Scientist: The target is an anti-sigma factor antagonist from unclassified Acaryochloridaceae, possibly just one domain of it, and the binder is a nanobody.

Target sequence: MSSTVIVLQPQNLLDGATSEILRQEINLALSQGADIILIDCQQLSYMDSSGLGSLVLALKSVREASCRLALCSLCPQVAFLFELTNTDQVFDIYVNRQAFDNHLQAT

Starting nanobody: QVQLQESGGGLVQPGGSLRLSCTASESIPNLRRNGWYRQISGKERELVARIRILTGKLDYSDSVKGRFTITRDNTKNTVYLQMNSLKRGDTAVYYCNANYPEYGEPSDIWGQGTQVTVSS

Numbering runs sequentially along each chain, without an antibody scheme. How does the starting design sit?

Colleague: All the structures and binding effects here are computed, not measured. In CDR1, binder Arg32 hydrogen-bonds to the target's backbone, while Arg33 forms a salt bridge with target Asp88. CDR2 settles around the helix carrying target Ala79, Phe80 and Glu83. CDR3 lies over target Gln89 and Val90 and reaches target Arg63.

Scientist: The first variant changes the binder's Arg32 to Phe, Tyr100 to Ala and Tyr103 to Asn. Arg32 bonds to the backbone of target Asp88, Phe91 and Ile93. In CDR3, Tyr100 grazes target Gln89 and Tyr103's backbone bonds to target Arg63. Does affinity improve?

Colleague: No, predicted affinity is far poorer, with no reliable pose. Phenylalanine cannot make arginine's side-chain hydrogen bonds, which may matter, though three things change at once.

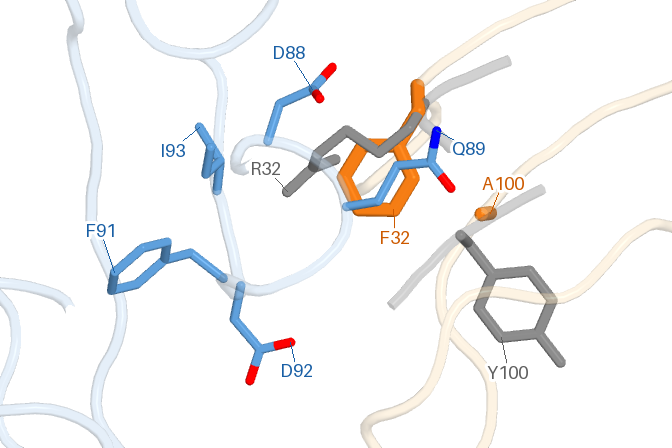
Arg32 to Phe and Tyr100 to Ala near target Asp88, Gln89 and Phe91, with old side chains gray, new ones orange and target residues blue. Each close-up shows one of several predicted models, with close polar atoms joined by dashes; the text goes by what most predictions agree on, which may be fewer bonds.

Scientist: Again from the start, take Arg52 to Tyr, Asn99 to Gln and Tyr103 to Gly. In CDR2, Arg52 rests on target Glu83 and bonds to its backbone. Asn99 bonds to target Gln89, and Tyr103 to target Arg63. Is this likely to be harmful?

Colleague: No, it is predicted to be beneficial and becomes the best design so far. Tyr52 rests on Glu83, Gln99 only brushes Gln89, and Gly103 has no lasting contact. Binder Arg33 gains a bond to Glu83's backbone, while CDR1 loses contacts with target His103 and bonds to target Ile93. Tyrosine may leave Arg33 more room, but no edit is isolated.

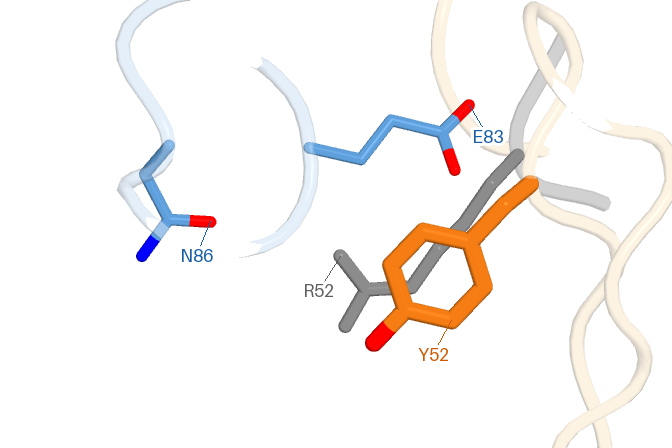
Arg52 to Tyr beside target Glu83 and Asn86.

Scientist: Building on that, consider Arg32 to Glu, Leu54 to Gly and Pro101 to Arg. Arg32 still holds the backbone of target Asp88 and Phe91, Leu54 lies against target Glu83, Asp88 and Ile93, and Pro101 against target Gln89. Can I order this without losing binding?

Colleague: No, predicted binding drops sharply and the pose is uncertain. Glutamate would bring negative charge near Asp88, and glycine removes leucine's packing. Either could contribute.

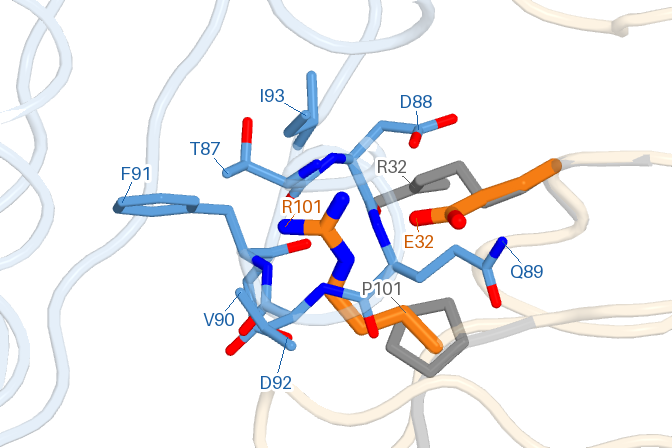
Arg32 to Glu and Pro101 to Arg, laid onto the earlier pose near target Asp88, Gln89 and Phe91.

Scientist: What about Arg32 to Thr, Thr55 to Ser and Gly104 to Met? Arg32 has those backbone bonds. Thr55 sits against target Ala79, Phe80 and Glu83, hydrogen-bonding to the last, and Gly104's backbone bonds to target Arg63. Gain or loss?

Colleague: A predicted loss. Thr32 bonds to target Gln89 instead, and Met104 lets go of Arg63. Ser55 keeps the Glu83 bonds but packs only against Phe80, plausibly for want of threonine's methyl. New packing elsewhere apparently fails to compensate.

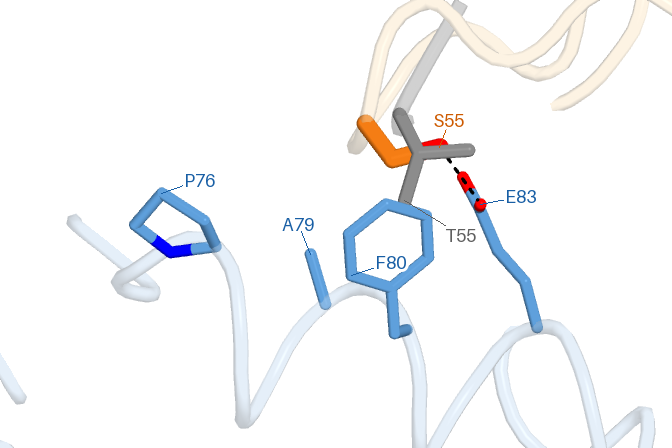
Thr55 to Ser beside target Ala79, Phe80 and Glu83.

Scientist: Take Arg33 to Phe, Leu54 to Phe and Gly104 to Leu. Besides its salt bridge, Arg33 bonds to target Asn86 and Glu83's backbone. Leu54 touches target Glu83, Asp88 and Ile93, and Gly104 target Arg63. Is affinity better than in the best design so far?

Colleague: No, it is modelled as much poorer, without a convincing pose. A phenyl ring can replace none of Arg33's polar bonds, and the other larger side chains may fit badly.

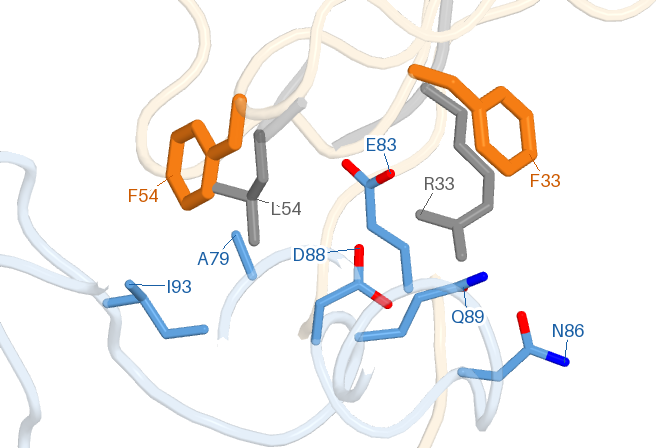
Leu54 to Phe and Arg33 to Phe, laid onto the earlier pose near target Glu83, Asn86 and Asp88.

Scientist: Are Tyr52 to Gln, Leu54 to Arg and Pro101 to Gly likely to hurt? Tyr52 and Leu54 both lean on target Glu83, and Pro101 on target Gln89.

Colleague: Yes, predicted binding suffers badly, and no dependable pose emerges. Arginine might seem suited to the acidic neighbors, but position 54 also faces hydrophobic target Ile93. Glycine could loosen CDR3 too.

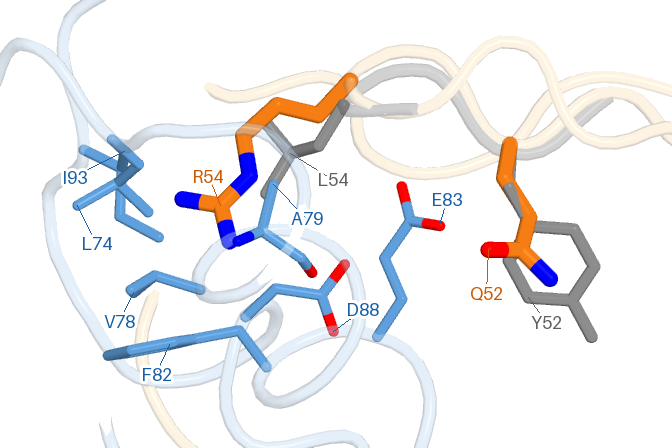
Leu54 to Arg and Tyr52 to Gln, laid onto the earlier pose near target Glu83, Asp88 and Ile93.

Scientist: Consider Lys57 to Gly in CDR2 and Tyr100 to Phe in CDR3. Neither old residue holds a steady target contact. Can I order this without losing binding?

Colleague: Yes, binding is expected to improve, and both edits carry forward as the best design so far. Neither new residue engages the target steadily, and binder Leu54 stops packing against target Asp88. The contacts don't explain the gain.

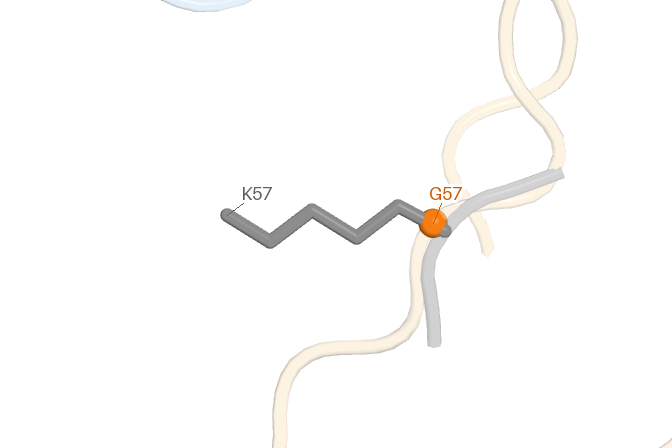
Lys57 to Gly, with no target residue close enough to draw.

Scientist: From there, take Tyr52 to Asn and Pro101 to Ser, which alter the residues lying on target Glu83 and Gln89, respectively. Gain or loss?

Colleague: Seemingly a large loss, as the prediction finds no trustworthy pose. Both edits trade a ring for a small polar group, perhaps costing packing surface and loop stiffness.

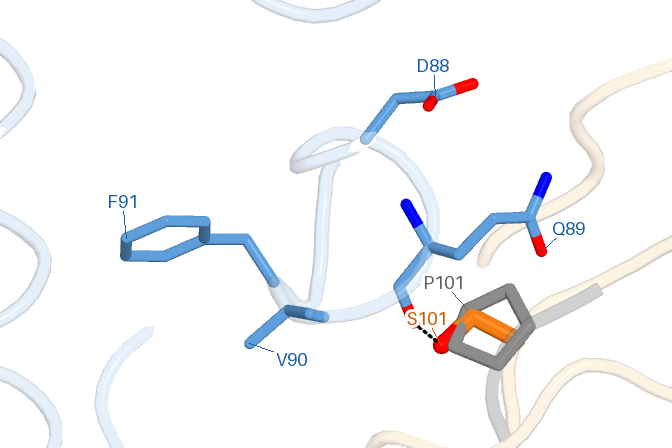
Pro101 to Ser near target Gln89, Val90 and Phe91.

Scientist: Do Leu54 to Gln and Gln99 to Tyr raise affinity? Leu54 lies against target Glu83 and Ile93, and Gln99 now hydrogen-bonds to target Gln89.

Colleague: No, computed affinity is far poorer and the placement is unclear. Glutamine may suit Ile93 less than leucine does, and tyrosine may be too bulky to preserve the Gln89 bond.

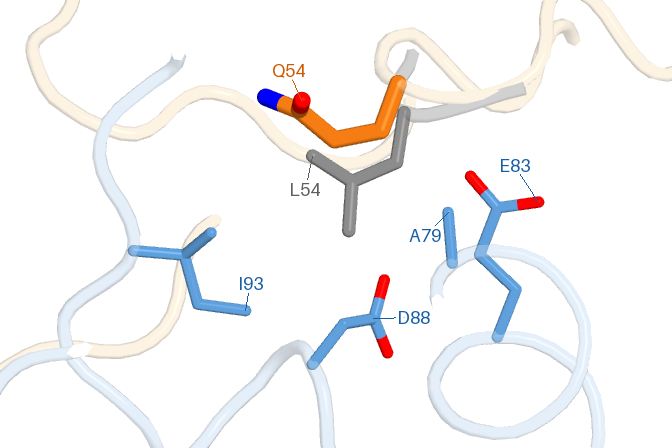
Leu54 to Gln, laid onto the earlier pose near target Glu83 and Ile93.

Scientist: With Gln99 to Leu and Pro101 to Lys, both old residues touch target Gln89, by a hydrogen bond and by packing, respectively. Is that likely to be harmful?

Colleague: Yes, very harmful by the prediction. Leu99 only packs against Gln89. Lys101 adds packing and a salt bridge with target Asp92, but nears positively charged target Arg63, while binder Arg33 loses its Glu83 and Gln89 contacts. Repulsion and lost bonds may outweigh the new bridge.

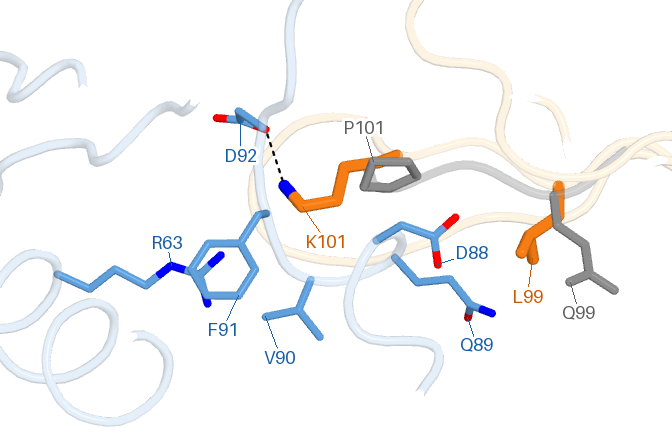
Pro101 to Lys and Gln99 to Leu near target Arg63, Gln89 and Asp92.

Scientist: Can I order Asn30 to Phe with Arg33 to Met and keep binding? In CDR1, Asn30 has no stable contact, while Arg33 engages target Glu83, Asn86, Asp88 and Gln89.

Colleague: No, predicted binding falls steeply, leaving no credible pose. Methionine is long and flexible but lacks arginine's charge and hydrogen-bond donors, a likely cause, though Phe30 may contribute.

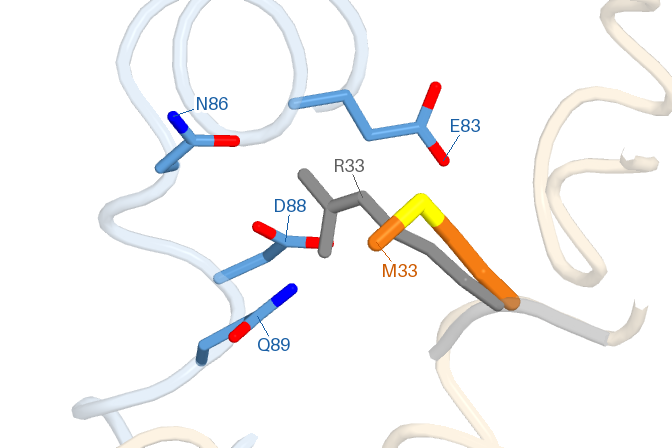
Arg33 to Met, laid onto the earlier pose near target Glu83, Asn86 and Asp88.

Scientist: Take Pro29 to Gly, Arg33 to Lys and Asp108 to Glu. Arg33 has that same network, while Pro29 in CDR1 and Asp108 in CDR3 make no steady contact. Gain or loss?

Colleague: A large predicted loss, with the pose unresolved. Lysine keeps the charge, but its single amine may not span the partners that arginine's broad guanidinium does. The accompanying edits prevent a firm conclusion.

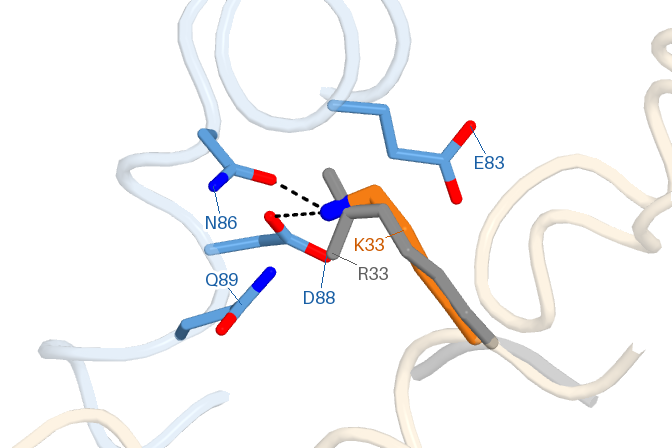
Arg33 to Lys near target Glu83, Asn86 and Asp88.

Scientist: Do Tyr52 to Asn, Leu54 to Ala and Pro106 to Gly give better affinity? Tyr52 and Leu54 contact target Glu83, and Pro106 in CDR3 covers target Gln89 and Val90.

Colleague: No, expected affinity is much poorer, and the model cannot place the binder reliably. All three side chains shrink, probably removing packing from both CDR2 and CDR3.

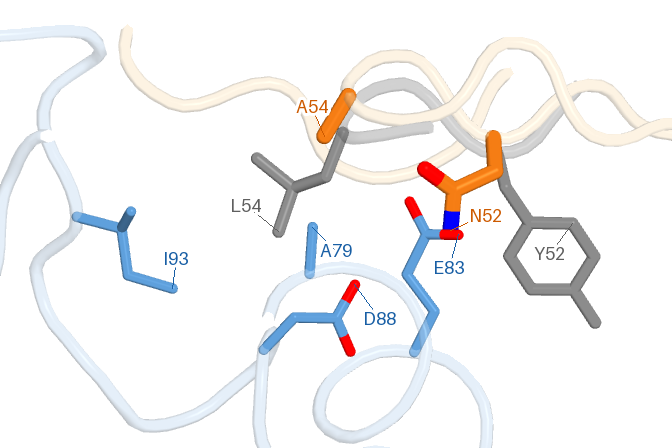
Leu54 to Ala and Tyr52 to Asn, laid onto the earlier pose near target Glu83 and Ile93.

Scientist: Would Thr55 to Gly with Gly104 to Phe be harmful? Thr55 nestles against target Ala79, Phe80 and Glu83, and Gly104 bonds to target Arg63.

Colleague: Yes, it is predicted to be strongly harmful. Gly55 retains only the backbone bond to Glu83, and Phe104 has no steady contact. Both CDR3 prolines lose their packing on target Gln89, although binder Glu102 gains a backbone bond to it. Threonine's missing side chain and a shifted CDR3 may share the blame.

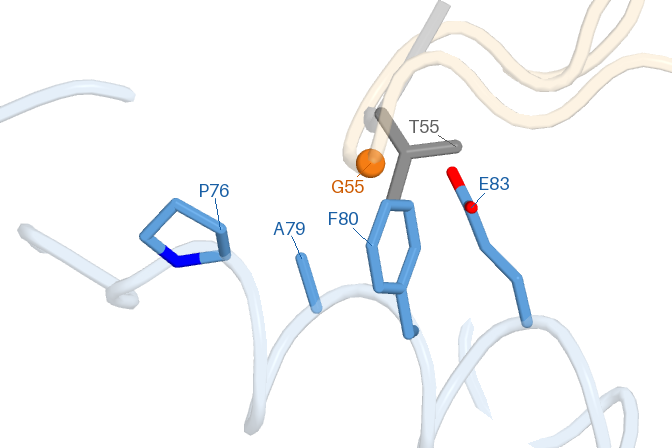
Thr55 to Gly beside target Ala79, Phe80 and Glu83.

Scientist: Can I safely order Arg33 to Asn, Tyr52 to Phe and Leu54 to Ile? All three old residues touch target Glu83, and Arg33 also pairs with target Asp88.

Colleague: No, modelled binding drops greatly, with no settled pose. Two edits are conservative, so I suspect short, neutral Asn33, which cannot form the salt bridge, but it isn't tested alone.

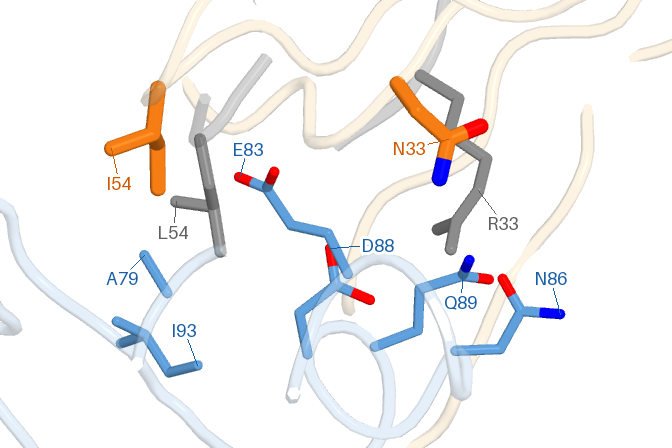
Arg33 to Asn and Leu54 to Ile near target Glu83, Asp88 and Ile93.

Scientist: Consider Arg32 to Gly and Glu105 to Leu. Arg32 bonds to the backbone of target Asp88 and Phe91, while Glu105 in CDR3 now just skims target Gln89. Gain or loss?

Colleague: A large loss in the prediction, and the pose is doubtful. With Glu105 contributing so little contact, removing Arg32's bonds is the likelier reason.

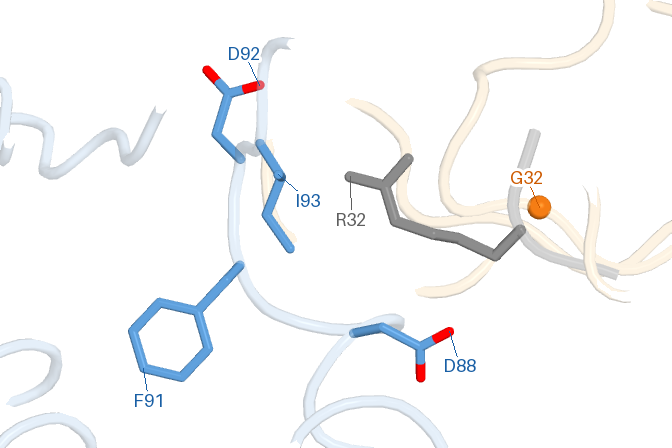
Arg32 to Gly, laid onto the earlier pose near target Asp88 and Phe91.

Scientist: Which design comes out best overall?

Colleague: The one carrying Arg52 to Tyr, Lys57 to Gly, Asn99 to Gln, Tyr100 to Phe and Tyr103 to Gly. It is predicted to bind far better than the start, though confidence in its interface is only moderate.

Final nanobody: QVQLQESGGGLVQPGGSLRLSCTASESIPNLRRNGWYRQISGKERELVARIYILTGGLDYSDSVKGRFTITRDNTKNTVYLQMNSLKRGDTAVYYCNAQFPEGGEPSDIWGQGTQVTVSS

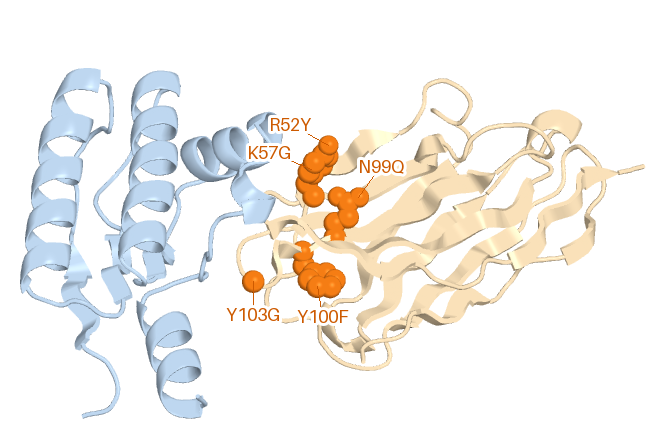
The whole final complex, with the target pale blue, the binder pale orange and side chains that differ from the start as orange spheres.

Scientist: So what does this target want from a binder?

Colleague: The predictions favor arginines at binder positions 32 and 33, the first bonding to the backbone of target Asp88 and Phe91, the second linking target Glu83, Asn86 and Asp88. Around Glu83, they favor tyrosine at binder 52, leucine at 54 reaching target Ile93, and threonine at 55, offering both a hydroxyl and a methyl. In CDR3, they favor Gln99 bonding to target Gln89, prolines at 101 and 106 packing against it, and Gly104 leaving its backbone available to target Arg63.

They disfavor replacing either arginine, shrinking the packing residues, adding bulk at binder 104 or placing positive charge near target Arg63. Since every variant combines edits, these preferences for individual positions remain inferences.